Mutating a nanobody against a Bacteroidota tissue inhibitor of metalloproteinase

Target, a tissue inhibitor of metalloproteinase from Bacteroidota (possibly one domain of it): MKTTITTLILLLTISIKSLACECPEYELKELDNESYEWSDLVVIGNVIKTGTNYQIEVTETLKGKIETEIIYGTITTEDGVFDGSSFFPDNKGEYLFYLKRTMKNEKAFYLYSQCLGTRPLNLESYPIPLRTDKSKPELIAETESWIDELRKRKK

Starting nanobody, numbered sequentially along its chain: QVQLVESGGGLVQAGGSLRLSCAASGFTYPIFSMRWYRQAPGKEREWVAAIYVSGGSTYYADSVKGRFTISRDNAKNTVYLQMNSLKPEDTAVYYCNVFIFTSETYPYAYWGQGTQVTVSA

Modelled complex:
Amino acid sequence: MKTTITTLILLLTISIKSLACECPEYELKELDNESYEWSDLVVIGNVIKTGTNYQIEVTETLKGKIETEIIYGTITTEDGVFDGSSFFPDNKGEYLFYLKRTMKNEKAFYLYSQCLGTRPLNLESYPIPLRTDKSKPELIAETESWIDELRKRKK
Amino acid sequence: QVQLVESGGGLVQAGGSLRLSCAASGFTYPIFSMRWYRQAPGKEREWVAAIYVSGGSTYYADSVKGRFTISRDNAKNTVYLQMNSLKPEDTAVYYCNVFIFTSETYPYAYWGQGTQVTVSA
Repeated sequence: MKTTITTLILLLTISIKSLACECPEYELKELDNESYEWSDLVVIGNVIKTGTNYQIEVTETLKGKIETEIIYGTITTEDGVFDGSSFFPDNKGEYLFYLKRTMKNEKAFYLYSQCLGTRPLNLESYPIPLRTDKSKPELIAETESWIDELRKRKK
Repeated sequence: QVQLVESGGGLVQAGGSLRLSCAASGFTYPIFSMRWYRQAPGKEREWVAAIYVSGGSTYYADSVKGRFTISRDNAKNTVYLQMNSLKPEDTAVYYCNVFIFTSETYPYAYWGQGTQVTVSA
């Protein structure tokens, strides 16, 4: 009886991990290159409202253009479909965002993917939100270097 | 259903050239990017080059930049890796890889079986 219960709990845990871990693995440089190419908009922005209807106060645009200083997040496509990979920030503060534009009732909304490189910039305060073999100090340093590269590309 | 067929591997002397090909078929979603990876004996697999279908952007690992060129035939969903100035250090199994997005935000990767490249001194 105990062995059966333990086996069932283990099987359920494995199933949950498999569903949550379907994202491809990337080297960090590869991840950031893919995220950049995927995005319509890459920004440094301050999350001022969390949750599925999050809001970002954009402080710097690294790719694309914005119409307003505050942009609106969503987790669904134009058709209202949640794909399981779109996500939302849990915490306020400054992030590097890789965003895809979607239109809802003629208003622009933005999505990001939990499988890509969107991340808080205060990484000392958060678990590493990416699948990477980098330590936190390495991730922080490489993120800063990458942002500098994106600033050079923007011209 | 999905197939990735690599070809063009072989034995070549240092300083020589090879061209790898990977034909992709059976995808029900648009291909987003096509990539080459390699794995040498006793080493971890490493990324080599990528090409993005939209815009045609290319990216290279530092170890191959200037010597390798990734390119794509849009009509045939075939990616190529032109390898020039080959070195013994380039000896590896080379893998083709294709990424799709099944929705706006959900990436999936598919892997080929690999093709051997051996560069003799």

All structures and binding effects described here were predicted by computer rather than measured in a laboratory.

Round 1. I100V+A109D changed two residues in the binder's CDR3 loop, where I100 had no steady target contact and A109 rested against target P24. The variant was predicted to bind about as well as the start and was not kept. V100 also lacked a steady contact and D109 still met P24, suggesting that position 109 could accept a charge without profiting from it.

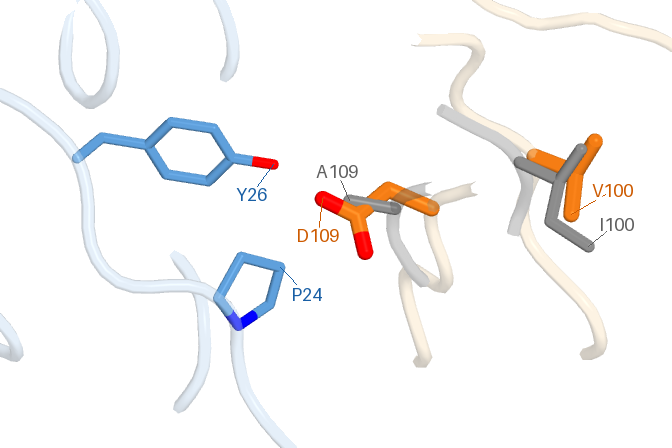
I100V+A109D with target P24 and Y26, showing old side chains in gray, new ones in orange and target residues in blue. Throughout, dashed lines are the polar contacts of just the one model drawn; the discussion ignores those that don't recur across predictions.

Round 2. S33D+T105I altered CDR1 and CDR3. S33 only grazed target E34, whereas T105 nestled among target W38, D83, S85, S86 and S113, hydrogen bonding through both side chain and backbone. Predicted binding was far worse, and the binder could not be placed reliably. Aspartate may have repelled E34, or isoleucine may have crowded the threonine site.

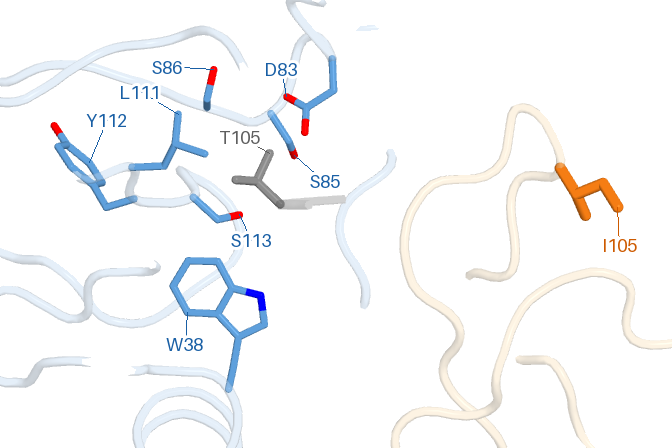
T105I superimposed on the earlier design's pose, with target W38, D83, S85, S86 and S113.

Round 3. F99Y+T105Y replaced the same enclosed threonine along with CDR3 residue F99, which lay against target P24 and Y26. This pair was predicted to bind worse. No dependable model of the contacts emerged. A tyrosine ring was plausibly too large for position 105, although the added hydroxyl at 99 could have contributed.

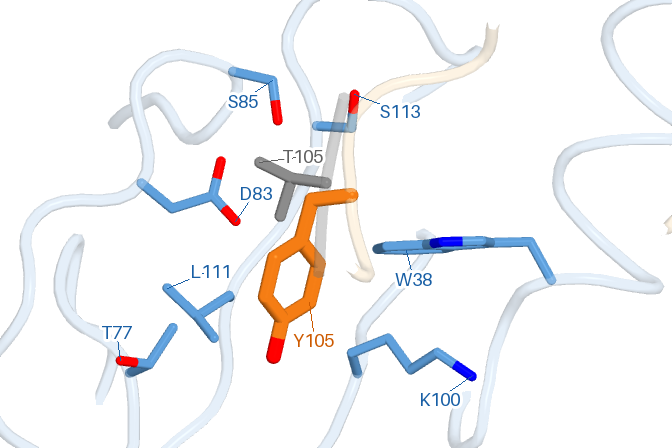
T105Y among target W38, D83, S85, L111 and S113.

Round 4. I100V+T102I involved two CDR3 residues without steady target contacts. The variant was predicted to bind better and became the best design so far. Neither new side chain engaged the target, so contacts did not explain the gain. An effect on loop shape was possible, and round 1 made T102I the likelier contributor, though it was never tried alone.

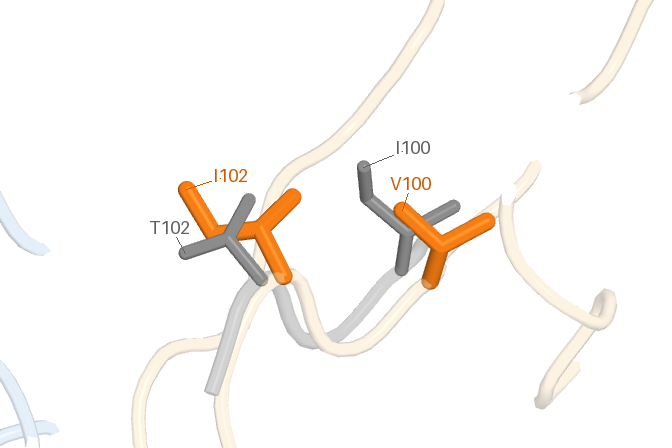
I100V+T102I, with no target residue near enough to be drawn.

Round 5. Y52F+T105P removed two hydroxyls. In CDR2, Y52 touched target E34 and E37 and hydrogen bonded to the E34 backbone, while the backbone of binder T105 bonded to target D83 and S113. The prediction was for far worse binding, with no trustworthy arrangement of the complex. Proline restricts the backbone and lacks an amide hydrogen, so it may have disrupted the bonds at 105, and losing the Y52 hydroxyl may also have mattered.

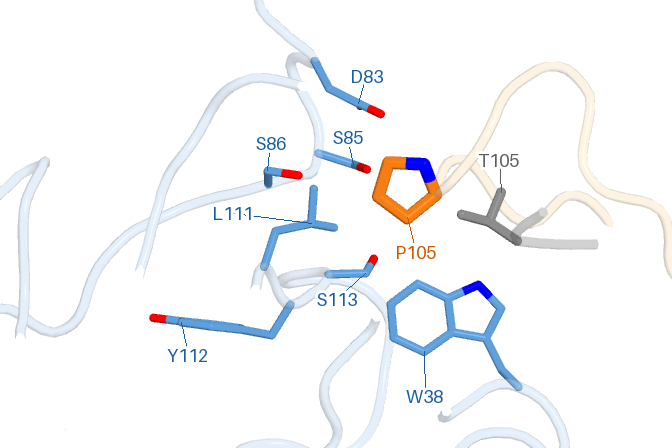
T105P with target W38, D83, S85, S86 and S113.

Round 6. F99R+P107L changed two CDR3 residues that leaned on target P24, with F99 also reaching target Y26 and P107 target C115. The result was predicted to bind worse. R99 formed salt bridges with target E30 and E34 and a hydrogen bond to Y26, but L107 kept only P24, and binder W47 lost hold of target E27. The new charge pairs perhaps failed to repay the lost packing and the cost of stripping water from arginine.

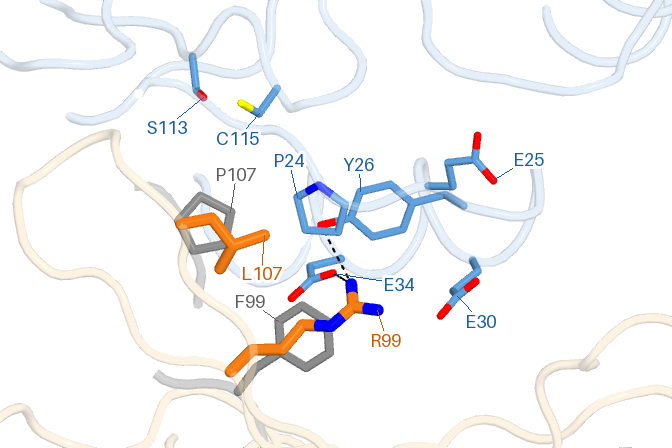
F99R+P107L with target P24, Y26, E30, E34 and C115.

Round 7. F32I+Y59W exchanged two aromatic residues facing a target helix. F32 in CDR1 covered target E34, E37 and W38, and Y59 in CDR2 touched target N33 and E37 while hydrogen bonding to E37 and R153. Binding was predicted to be far worse, and the binder's position became uncertain. Isoleucine may have been a poor substitute for a flat ring, while tryptophan added bulk and lacked the tyrosine hydroxyl.

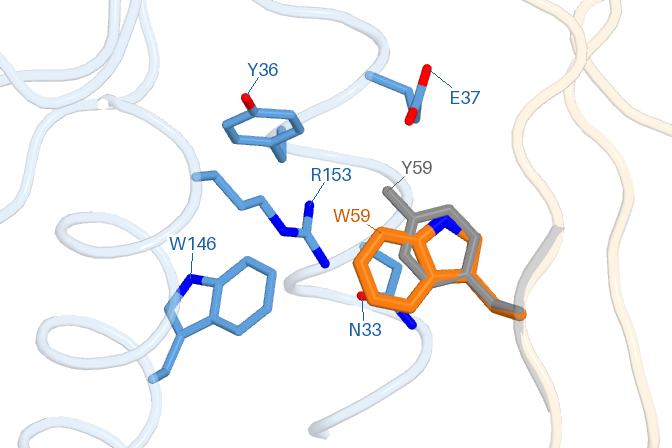
Y59W overlaid on the earlier design's pose, with target N33, Y36, E37 and R153.

Round 8. F99L+A109D replaced the phenylalanine lying on target P24 and Y26 and an alanine that by now had no steady contact. Predicted to bind better, this variant became the best design so far. L99 retained both partners and added target E34, while D109 touched P24. Leucine may have fitted this space better than a rigid ring. A109D had brought no evident gain in round 1, but neither mutation was isolated.

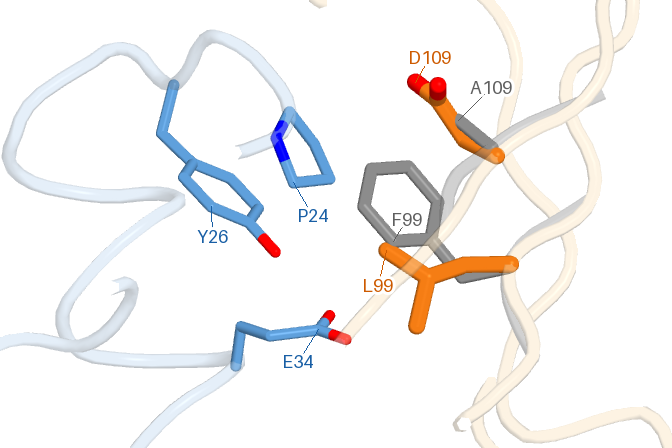
F99L+A109D beside target P24, Y26 and E34.

Round 9. S33R+D109M lengthened the serine that brushed target E34 and the aspartate resting on target P24. The pair was predicted to bind far worse. R33 made a salt bridge with E34, and M109 reached target P24 and Y26, but binder F32 lost E34 and binder L99 lost P24 and Y26. The longer side chains seemed to take over their neighbors' contacts instead of extending the interface.

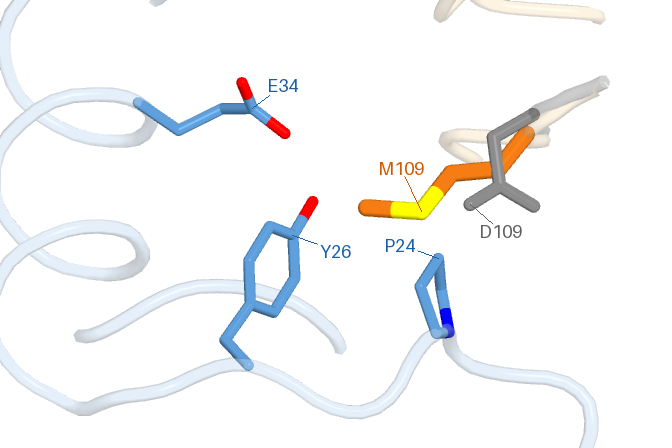
D109M with target P24, Y26 and E34.

Round 10. D109I alone put a hydrophobic side chain in place of the aspartate against target P24. Predicted binding was essentially unchanged, and D109 stayed. I109 met the same proline, while binder L99 lost that contact and binder T105 lost target W38. Charge at 109 appeared to matter little.

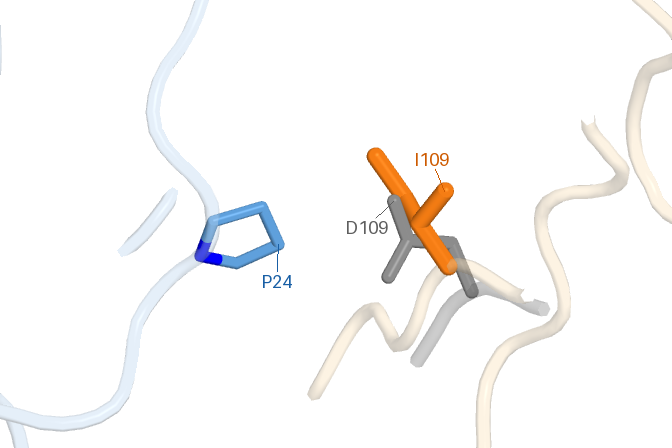
D109I next to target P24.

Round 11. T105V+D109A swapped the threonine hydroxyl for a methyl group in the site around target W38, D83 and S113, and shortened the residue on target P24. The variant was predicted to bind about equally well and was not adopted. A109 had no steady contact. V105 still touched target W38, D83, L111 and S113, but kept only the backbone hydrogen bond to S113. Since valine resembles threonine in shape, fit probably mattered more here than the hydroxyl.

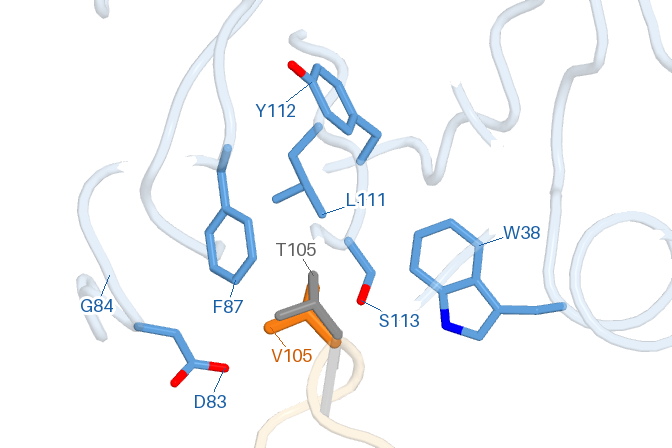
T105V among target W38, D83, L111 and S113.

Round 12. F32L removed the CDR1 ring that spanned target E34, E37 and W38. This single mutant was predicted to bind far worse. L32 reached only W38, and packing was also lost between binder L99 and target Y26 and between binder T105 and target D83. Hydrophobicity alone seemed insufficient, probably because a broad ring could cover the glutamates' carbon chains and the tryptophan at once.

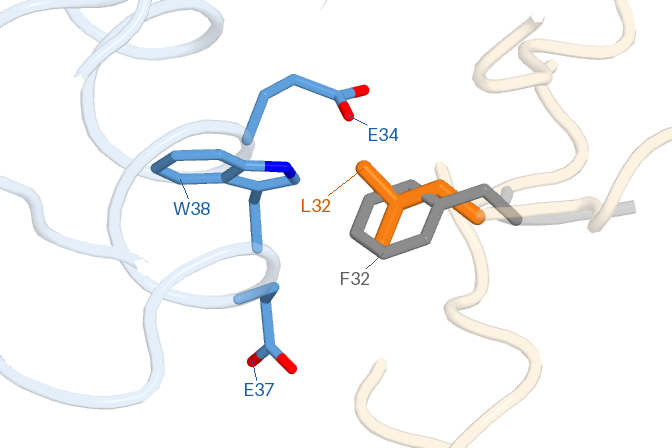
F32L facing target E34, E37 and W38.

Round 13. S33Y placed a large aromatic residue where serine had only skimmed target E34. Far worse binding was predicted, and no reliable complex was obtained. Crowding against the target helix was a likely cause, consistent with the variants carrying aspartate or arginine there. A residue with little contact need not have room to grow.

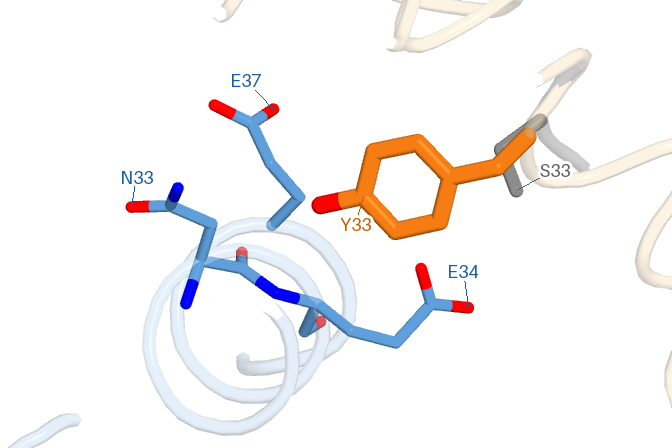
S33Y superimposed on the earlier design's pose, with target N33, E34 and E37.

Round 14. F32L+Y106E again replaced the ring over target E34, E37 and W38, together with a CDR3 tyrosine that touched target C21 and S85. The double mutant was predicted to bind far worse and could not be positioned with confidence. F32L had sufficed for a large loss in round 12, so the effect of glutamate at 106 remained unknown.

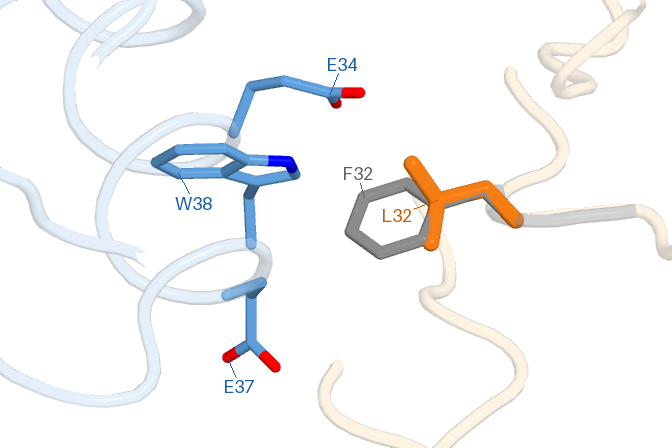
F32L overlaid on the earlier design's pose, with target E34, E37 and W38.

Round 15. S103Y enlarged a CDR3 serine that hydrogen bonded to target D83. It was predicted to bind neither better nor worse, so serine was retained. Y103 made only glancing contact with D83, which suggested that the hydrogen bond was dispensable and that the ring had room but little to grip.

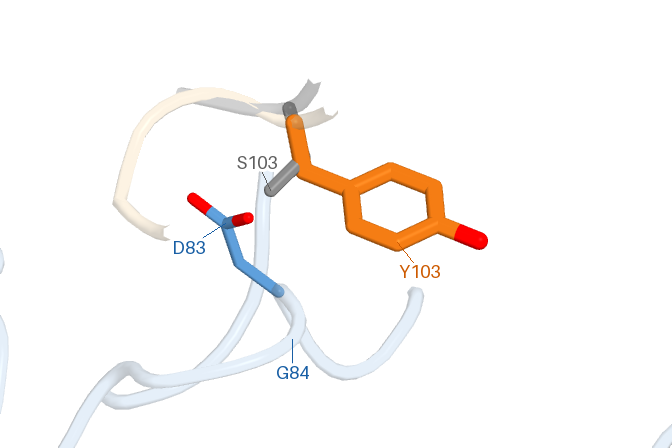
S103Y near target D83 and G84.

Round 16. E104N changed a CDR3 glutamate whose backbone hydrogen bonded to target W38 and D83. The mutant was predicted to bind better and became the best design so far. N104 preserved those bonds and added one from its side chain to D83. Replacing a carboxylate with a neutral amide probably eased repulsion while giving the target aspartate a hydrogen bond donor.

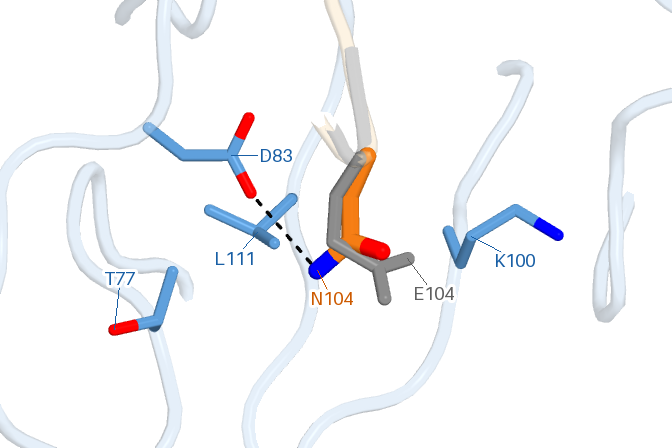
E104N with target T77, D83, K100 and L111.

Round 17. Y106N+D109A shrank the tyrosine, now lying against target G84 and S85 and hydrogen bonded to target E22, and the aspartate on target P24. Predicted binding stayed about the same, and neither mutation was kept. N106 touched S85 and hydrogen bonded to it, perhaps offsetting the lost E22 bond, while A109 still reached P24.

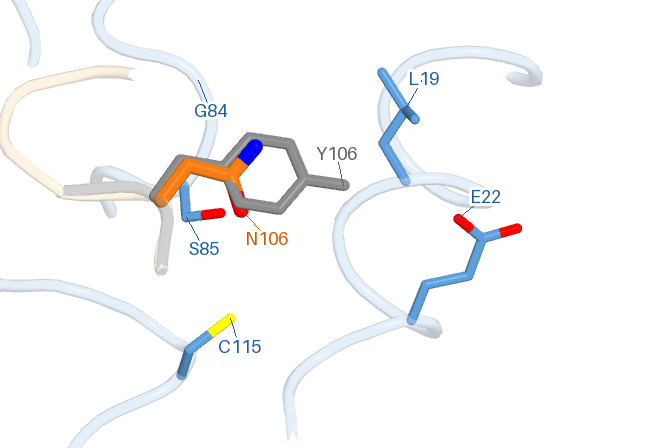
Y106N with target E22, G84 and S85.

The best design overall came from round 16. It carried F99L+I100V+T102I+E104N+A109D, had a confidently modelled interface, and was predicted to bind far better than the starting nanobody.

Final sequence: QVQLVESGGGLVQAGGSLRLSCAASGFTYPIFSMRWYRQAPGKEREWVAAIYVSGGSTYYADSVKGRFTISRDNAKNTVYLQMNSLKPEDTAVYYCNVLVFISNTYPYDYWGQGTQVTVSA

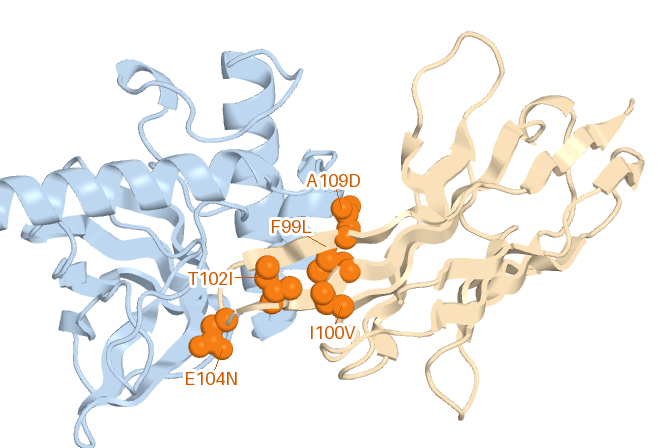
The final complex, with the target in pale blue, the binder in pale orange and side chains that differ from the start as orange spheres.

The predictions favored a binder that met the target's acidic helix with aromatic rings and hydrogen bond donors. The clearest preferences were phenylalanine at binder position 32, covering target E34, E37 and W38, and a small serine at 33. Binder Y52, S57 and Y59 hydrogen bonded to target E34 or E37, while binder R35, Y37 and W47 held target E30, although none of these was mutated alone.

In CDR3, the predictions favored a compact threonine or valine at 105, fitted among target W38, D83, L111 and S113, and a neutral donor such as asparagine at 104, beside target D83. Leucine at 99, against target Y26 and E34, and the V100 and I102 pair accompanied predicted gains without being individually established. Binder F101 and P107 supplied further packing, whereas positions 103, 106 and 109 tolerated some variation.

The modelled results argued against losing the ring at 32 or enlarging 33 and, less directly, against isoleucine, tyrosine or proline at 105. They also gave no support to adding arginine merely because the target surface was acidic: both such variants formed salt bridges, lost existing packing and were predicted to bind worse.